The surface that this binder covers is a shallow, mixed one: two stretches of helix carrying small, greasy and positively charged side chains, a short loop that follows the first helix, and a looser segment near the chain's end that offers aromatic rings. It belongs to the PadR N-terminal domain-containing transcription regulator of Virgisporangium aliadipatigenens. PadR-family proteins are typically DNA-binding repressors. The binder is a nanobody, a single antibody domain that reads its target mainly through three loops, CDR1 to CDR3. Every structure and every verdict on binding here comes from computation, not from experiment.

Target sequence: MRRTTATMKVLTLLAKAGVEDRLWGRRICQLTNLGPGSVYPILERLEREGFVRGYRETEAPSGRPRRRYYELTRDGRLELAEAHATSVRATNGARRSTSFGWAP
Starting nanobody, the first template: QVQLQESGGGLVQPGGSLRLSCAASGSTLSDYINGWYRQAPGKQREPVAISFNPGIIDYAEPVKGRFTISRDNAQNKVYLQMNSLKPEDTAVYYCWLFNVRTLKSSWGQGTQVTVSS

Co-folded model of the target and the binder:
């Protein structure tokens, strides 16, 4: 996974989200101070790589579209944790989702 | 800038217990993801336990059921309770805080845990 500042902001925000703080694309833009041109490609890539899961709101209040919520997967949490380890091996990108002590 | 000081490491027999403590100064814990990492000789530093928010805690598979991360916000401390210790748990243990607003990590200096018969 590429670890740009924008990507790390999105990952870290999702890592802090609890059950009461479900996050959707525009909310992520607001909280990270990043535009949709940055946030949505990041979310799409992270979802494709298995680090983020998206799901649709089943019932939306009238007057707005249904939201797509996002949350970290276990692999996403592991990737964030490895990004902060000192002396991490240079091969940690695509093949590191289950390294050192994390089980599939 | 946050400063971290670990304590509670030492030598213990297999099956024993230790409680690691990490005192944080310079900021409150409420804005941080917190955790413990370890580094065994000749190995890379690896995550052991990470608290991402209240109710989301991930443990490394080898320590699940044996280690428990917790924190005391009033005392600004993070803890790692280590039970049923094994020789493969021998490592330097590091306290870690990550500020979600600044995207900066703070690390302690490490505390040695040695498990030997």
């Amino acid at each position: 996974m590429r670890r740009t500042t924008a990507t790390m902001k999105v990952l870290t925000l999702l890592a802090k989200a609890g059950v009461e703080d479900r996050l959707w694309g525009r909310r992520i833009c607001q909280l990270t101070n990043l535009g949709p041109g940055s946030v949505y490609p990041i979310l799409e890539r992270l979802e494709r790589e298995g680090f983020v899961r998206g799901y649709r709101e089943t019932e939306a209040p009238s007057g707005r579209p249904r939201r797509r919520y996002y949350e970290l997967t276990r692999d996403g949490r592991l990737e964030l944790a490895e990004a902060h380890a000192t002396s991490v091996r240079a091969t940690n990108g695509a093949r590191r989702s289950t390294s050192f002590g994390w089980a599939p | 800038q946050v400063q971290l000081q670990e304590s509670g490491g030492g030598l213990v027999q297999p099956g024993g217990s230790l409680r690691l403590s990490c005192a944080a100064s310079g900021s409150t814990l409420s804005d941080y993801i917190n955790g413990w990492y370890r580094q065994a000789p000749g190995k890379q530093r690896e995550p052991v336990a990470i608290s991402f928010n209240p109710g989301i805690i991930d443990y490394a598979e080898p320590v699940k059921g044996r280690f428990t991360i917790s924190r005391d916000n009033a005392q600004n401390k993070v803890y790692l309770q280590m039970n049923s210790l094994k020789p493969e748990d021998t490592a330097v243990y590091y306290c870690w805080l990550f500020n979600v607003r600044t995207l900066k990590s703070s690390w302690g200096q490490g505390t040695q845990v040695t498990v030997s018969s």

Residues are numbered sequentially along each chain, not by an antibody scheme. On the target, Ala15 and Lys16 end one helix and Ala17, Gly18 and Val19 form the loop after it. Arg74, Arg77, Leu80, Ala81 and His84 line another helix, while Phe100 to Pro104 form the late segment. In the starting model, the nanobody's CDR2 lies over Ala15, Lys16 and Arg77, CDR3 reaches Lys9, Thr12 and His84, and framework residues meet Ala81 and the late segment.

### Mutant 1: p.Asp58Ser

Asp58 sits in CDR2, where it forms a salt bridge with the target's Arg77 and packs against Arg77 and Trp102. The mutation puts a short, neutral serine there. It is disfavored by the calculation, and the template stands. The model no longer places the nanobody with confidence, so no new contacts can be read. A likely reason is the lost negative charge opposite Arg77.

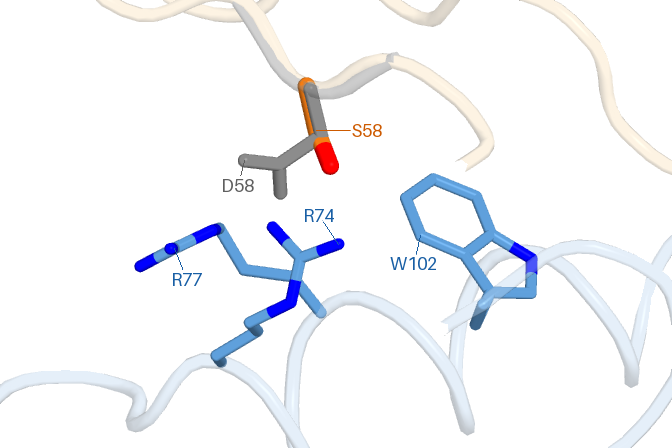
Binder mutation p.Asp58Ser, old side chain gray and new one orange, laid onto the template's pose beside target residues Arg74, Arg77 and Trp102 in blue. Here and below, any dashes link polar atoms that lie close in one sampled model; the text goes by what most predictions agree on, which may be fewer bonds.

### Mutant 2: p.Phe52Leu with p.Asn53Thr

Both residues are in CDR2. Phe52 packs on the target's Ala15 and Arg77; the side chain of Asn53 hydrogen-bonds to the backbone of Lys16 and Ala17 and rests on Lys16. Together, the mutations are predicted to diminish binding, and neither is kept. The complex loses its well-defined pose. Leucine lacks phenylalanine's flat ring, and threonine lacks asparagine's amide; either loss could matter, and this pair cannot separate them.

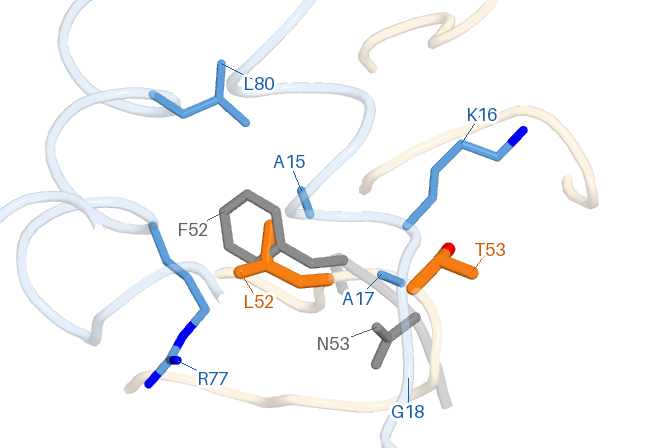
Binder mutations p.Phe52Leu and p.Asn53Thr near target residues Ala15, Lys16, Ala17, Gly18, Arg77 and Leu80.

### Mutant 3: p.Phe52Val with p.Asp58Trp

Here the aromatic Phe52, over Ala15 and Arg77, becomes a small valine, while Asp58, the salt-bridge partner of Arg77, becomes a large tryptophan. The calculation disfavors the pair, and the template is unchanged. Again the model settles on no reliable arrangement. The mutant gives up a ring and a negative charge at once, both plausible causes, but their shares remain unknown.

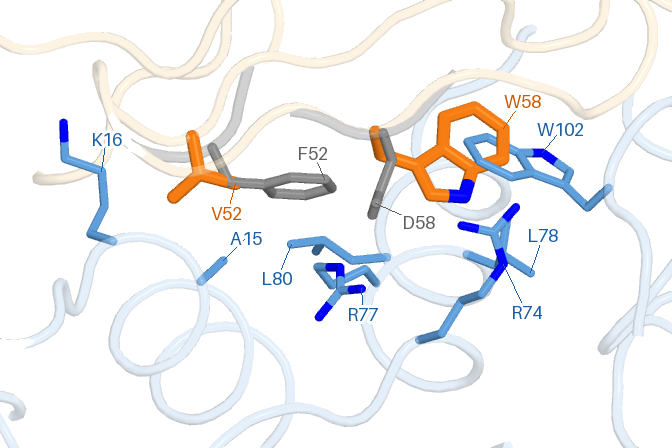
Binder mutations p.Phe52Val and p.Asp58Trp, laid onto the template's pose, with target residues including Ala15, Arg77 and Trp102.

### Mutant 4: p.Ile33Val with p.Asp58Ser

Ile33, in CDR1, packs on the target's Lys16. Valine trims it slightly, and serine again replaces Asp58 and its salt bridge to Arg77. Binding is predicted to diminish, so the template stays. No trustworthy pose emerges. The serine was disfavored on its own, which makes the missing charge a sufficient explanation; what the valine contributes cannot be told.

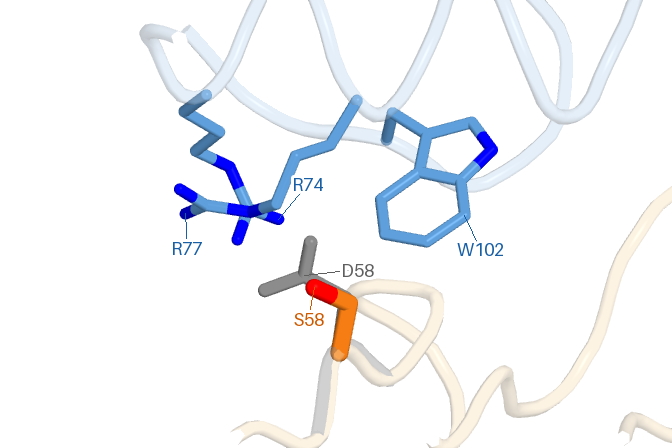
Binder mutation p.Asp58Ser from the double mutant, laid onto the template's pose near target residues Arg74, Arg77 and Trp102.

### Mutant 5: p.Asp58Ala

The same CDR2 aspartate, bonded to Arg77 and resting on Trp102, is now cut back to a methyl group. This mutation too is disfavored by the calculation and is not carried forward. The predicted complex becomes uncertain. Alanine offers neither charge nor polarity, which fits the idea that Arg77 needs a negative partner here.

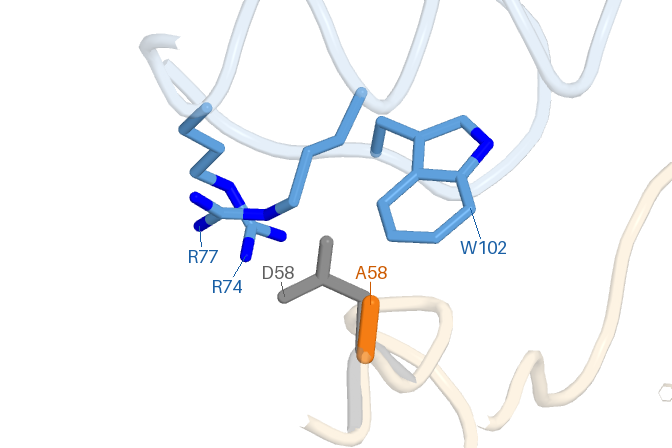
Binder mutation p.Asp58Ala, laid onto the template's pose near target residues Arg74, Arg77 and Trp102.

### Mutant 6: p.Tyr59Ile

Tyr59, at the end of CDR2, only grazes the target's Arg74 and Trp102. Isoleucine replaces its polar-tipped ring with a branched aliphatic chain. The mutant is predicted to bind less well, and the template remains. Confidence in the pose is lost. Such light contacts do not explain the result.

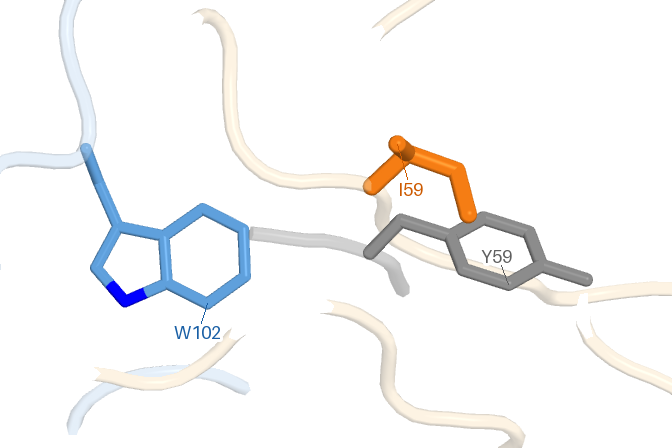
Binder mutation p.Tyr59Ile beside target residue Trp102.

### Mutant 7: p.Phe52Tyr with p.Phe98Asn

Phe52 still covers Ala15 and Arg77 in the template. Phe98, in CDR3, packs on the target's Thr12 and His84. One mutation adds a hydroxyl to a ring; the other swaps a ring for a small polar amide. The pair is strongly favored by the calculation, and both mutations enter the template.

Tyr52 keeps the packing on Ala15 and Arg77, and its backbone now hydrogen-bonds to Lys16. Asn98 touches Thr12 and His84 only lightly. Elsewhere, Asp58 gains a hydrogen bond to Trp102 and Pro47 packs on Phe100, although Asn53 no longer packs on Lys16. The gain belongs to the pair, since neither mutation is tested alone here.

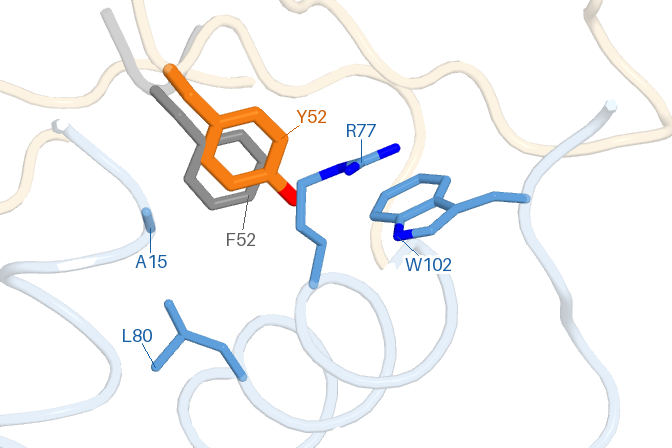
Binder mutation p.Phe52Tyr near target residues Ala15, Arg77, Leu80 and Trp102.

### Mutant 8: p.Ile50Trp with p.Asp58Trp

Ile50, in CDR2, packs on the target's Ala81 and Trp102. Asp58 holds its salt bridge to Arg77 and its hydrogen bond to Trp102. Both become tryptophan. The double mutant is strongly disfavored by the calculation, and the template is kept. No dependable pose remains. The loss of charge at 58 and the added bulk at both positions are possible reasons that this mutant cannot tell apart.

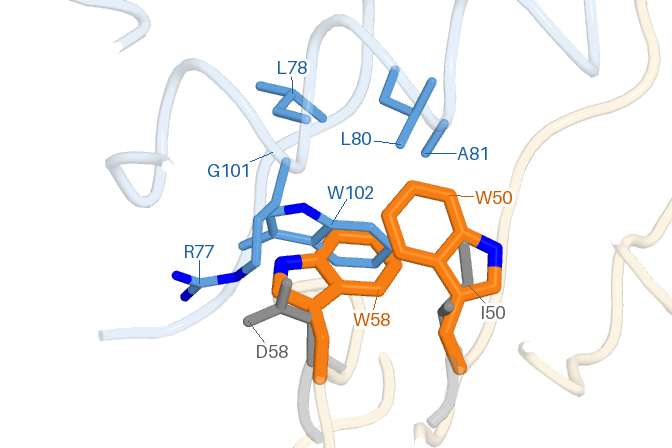
Binder mutations p.Ile50Trp and p.Asp58Trp, laid onto the template's pose near target residues including Arg77, Ala81 and Trp102.

### Mutant 9: p.Ser30Tyr

Ser30, in CDR1, lies at the rim and makes only slight contact with the target's Lys16. Tyrosine is much larger and aromatic. The mutation is predicted to diminish binding and is dropped. Tyr30 finds no more of Lys16 than serine did. Asn98 now packs on His84, but Asp58 loses its hydrogen bond to Trp102, a loss that may contribute.

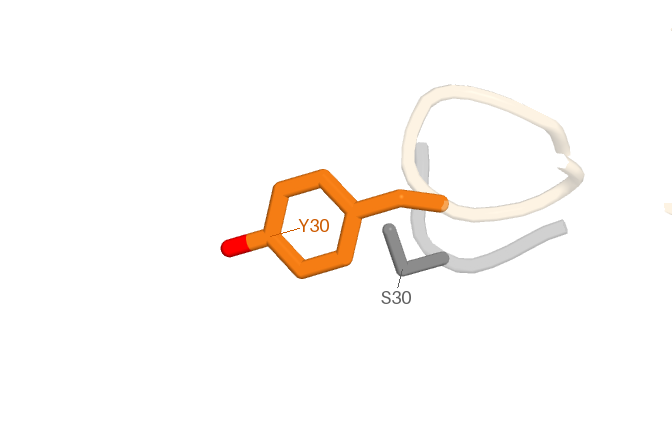
Binder mutation p.Ser30Tyr, with no target residue close enough to be drawn.

### Mutant 10: p.Asp58Glu

Asp58 returns to the test, this time exchanged for glutamate, which keeps the negative charge on a longer side chain. The calculation neither favors nor disfavors it, and the template keeps its aspartate. Glu58 forms salt bridges with both Arg74 and Arg77, and Tyr52 hydrogen-bonds to the backbone of Arg77. In exchange, the bond to Trp102 disappears, as do contacts of Tyr59 and Glu61 with Ala103. Gains and losses plausibly cancel.

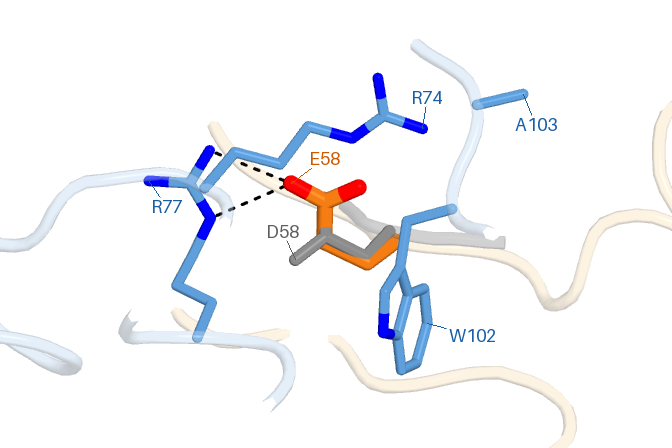
Binder mutation p.Asp58Glu near target residues Arg74, Arg77, Trp102 and Ala103.

### Mutant 11: p.Tyr52Phe

This mutation removes only the hydroxyl from Tyr52, which packs on Ala15 and Arg77 while its backbone bonds to Lys16. It is disfavored by the calculation, so tyrosine stays. Phe52 preserves the packing, but the backbone bond to Lys16 and Asp58's bond to Trp102 are gone. With Asn98 in place, tyrosine is thus predicted to be better than phenylalanine, perhaps because its polar edge suits this partly exposed site.

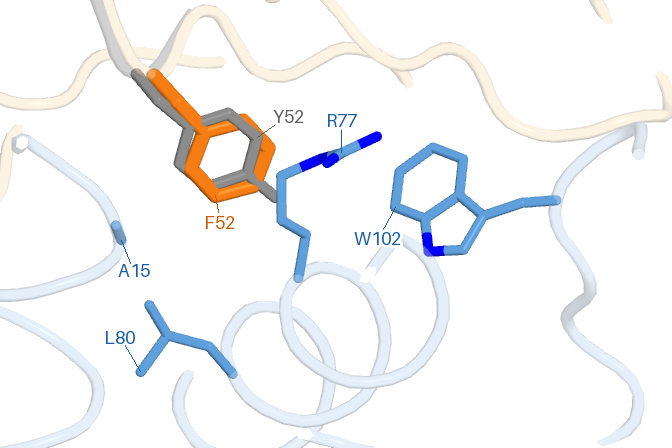
Binder mutation p.Tyr52Phe near target residues Ala15, Arg77, Leu80 and Trp102.

### Mutant 12: p.Tyr32Ser

Tyr32, in CDR1, meets the target through its backbone, which hydrogen-bonds to Lys16. Serine strips away the ring. Predicted binding is about unchanged, and the template is retained. Ser32 only brushes Lys16. The tyrosine side chain apparently adds little here, consistent with a contact made by the backbone.

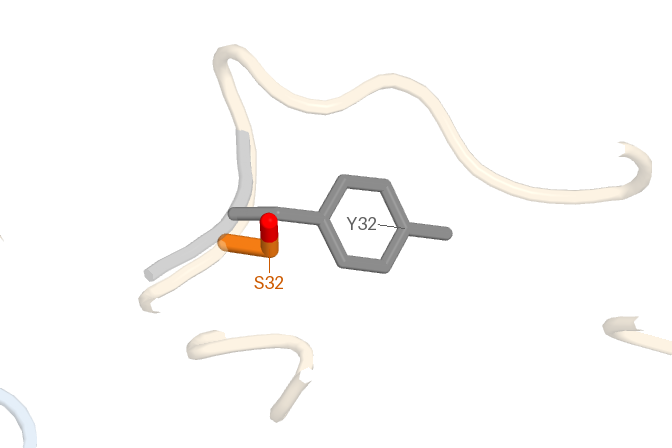
Binder mutation p.Tyr32Ser, with no target residue close enough to be drawn.

### Mutant 13: p.Asp58Ser

Serine is tried again at 58, now in the template with Tyr52 and Asn98, where Asp58 bonds to both Arg77 and Trp102. Binding is again predicted to diminish, and aspartate remains. This time the pose can be read, and it has shifted: Ser58 packs on Trp102 but no longer engages Arg77, while Tyr37 loses its hydrogen bond to the backbone of Ala81. The missing charge remains the simplest explanation.

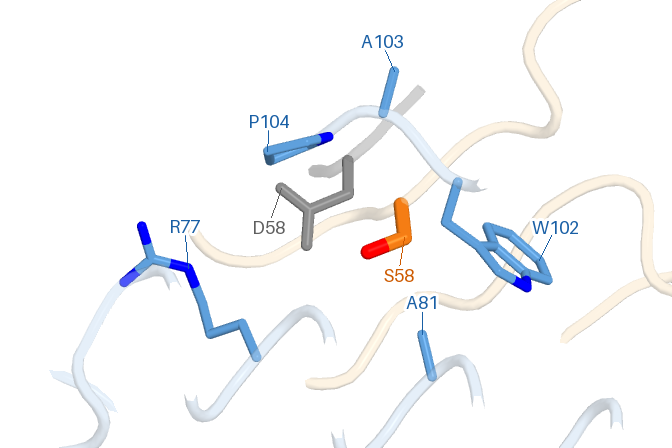
Binder mutation p.Asp58Ser near target residues Arg77, Ala81, Trp102, Ala103 and Pro104.

### Mutant 14: p.Tyr52Asp with p.Ile56Val

Tyr52 covers Ala15 and Arg77; its CDR2 neighbor Ile56 also packs on Arg77. The mutations bring in a small acid and a slightly shorter aliphatic chain. The calculation strongly disfavors them together, and neither is adopted. The pose is no longer reliable. Losing the ring at 52 is a reasonable suspect, even with a negative charge supplied near Arg77, but the valine's part is unresolved.

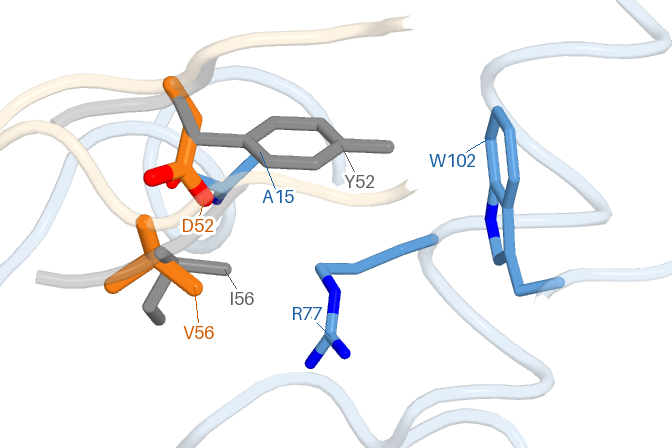
Binder mutations p.Tyr52Asp and p.Ile56Val, laid onto the template's pose near target residues Ala15, Arg77 and Trp102.

### Mutant 15: p.Gly55Asp

Gly55, at the turn of CDR2, has no lasting contact with the target. Aspartate gives this position a charged, polar side chain. The mutation is favored by the calculation and joins the template. Asp55 just reaches Gly18 and Val19 in the loop after the first helix. Contacts this faint do not fully account for the improvement.

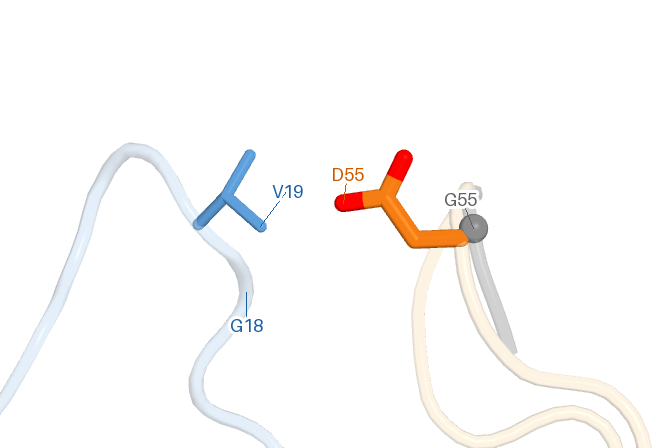
Binder mutation p.Gly55Asp near target residues Gly18 and Val19.

### Mutant 16: p.Tyr52Lys

In the current template, Tyr52 packs on Ala15 and Arg77, and its side chain hydrogen-bonds to the backbone of Arg77. Lysine is long, flexible and positive. The mutant is predicted to bind far less well, and tyrosine stays. The model finds no secure pose. Besides losing the ring, lysine brings a positive charge toward Arg77, which probably repels it.

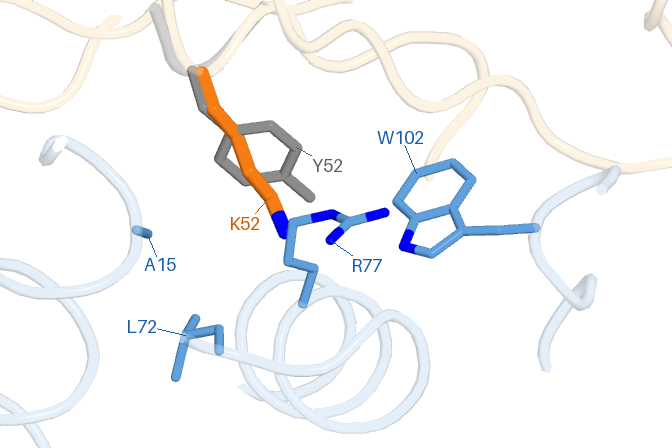
Binder mutation p.Tyr52Lys, laid onto the template's pose near target residues Ala15, Leu72, Arg77 and Trp102.

### Mutant 17: p.Tyr52Leu

Leucine now replaces the same tyrosine, keeping greasy character but not the ring or the hydroxyl that bonds to Arg77's backbone. The calculation strongly disfavors it, and the template is unchanged. The pose dissolves into uncertainty. Hydrophobicity alone seems insufficient at this position.

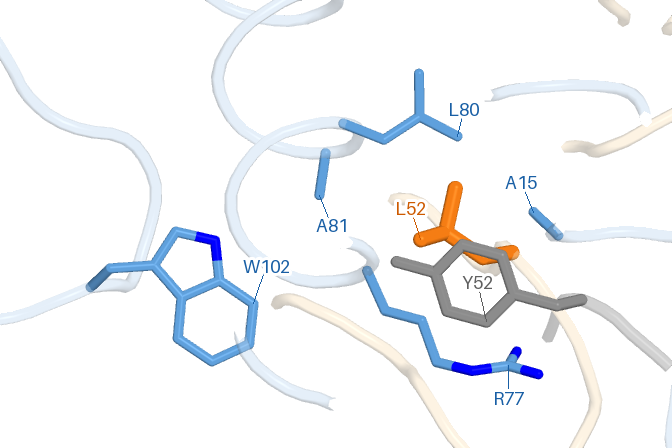
Binder mutation p.Tyr52Leu near target residues Ala15, Arg77, Leu80, Ala81 and Trp102.

### Mutant 18: p.Tyr52Trp

Tryptophan exchanges tyrosine's ring, with its contacts to Ala15 and Arg77, for a larger double ring. The mutation is predicted to boost binding and becomes part of the template. Trp52 packs on Ala15, Arg77, Leu80 and Ala81. Asn53 now packs on Lys16, Ala17 and Gly18, though it loses its bond to the Lys16 backbone. The wider aromatic surface probably outweighs the lost tyrosine hydrogen bond.

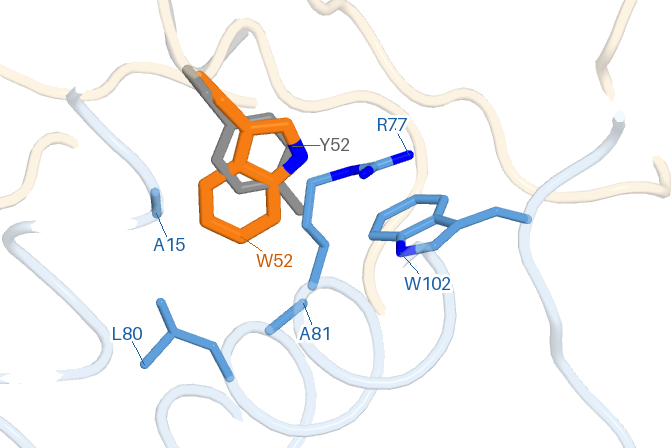
Binder mutation p.Tyr52Trp near target residues Ala15, Arg77, Leu80, Ala81 and Trp102.

### The resulting design and what this target wants

The last template is the best design overall, strongly favored over the start by the calculation. It carries p.Phe52Trp, p.Gly55Asp and p.Phe98Asn.

Final nanobody: QVQLQESGGGLVQPGGSLRLSCAASGSTLSDYINGWYRQAPGKQREPVAISWNPDIIDYAEPVKGRFTISRDNAQNKVYLQMNSLKPEDTAVYYCWLNNVRTLKSSWGQGTQVTVSS

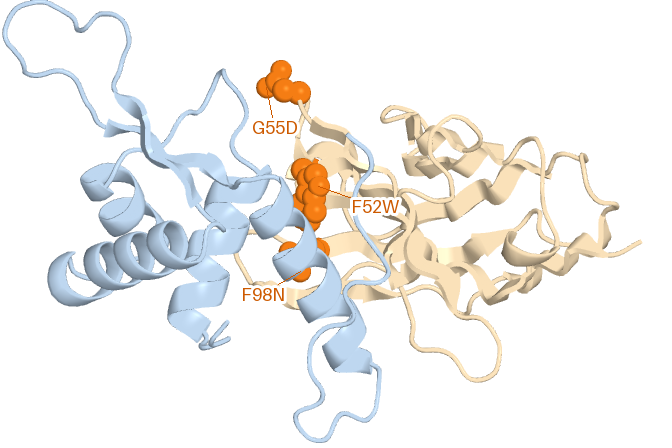
The whole final complex, target pale blue and nanobody pale orange, with the side chains changed from the start as orange spheres.

The predictions favor a binder that centers CDR2 on Arg77. Position 52 wants a broad aromatic: tryptophan is preferred to tyrosine, and tyrosine to phenylalanine. Leucine and lysine fail there, and the paired mutants with valine or aspartate give no reason to try small or acidic residues.

Position 58 wants a negative charge facing Arg77. Aspartate and glutamate are about equal, whereas serine and alanine are disfavored; tryptophan appears only in losing pairs. Position 55 favors aspartate over glycine, and in the final model its side chain hydrogen-bonds to the backbone of Val19. Asn53 is best left alone, since it bridges to the loop after Lys16, though its only replacement was tested alongside another mutation.

At the edges, tyrosine is disfavored at 30, isoleucine at 59 is too, and 32 tolerates serine. Asn98 arrived with Tyr52, so its own value is unproven. Trp96, Val100 and Leu103 of CDR3, which pack on His84 and the first helix, and the framework contacts to Ala81 and the late segment were never varied; keeping them is prudent rather than demonstrated.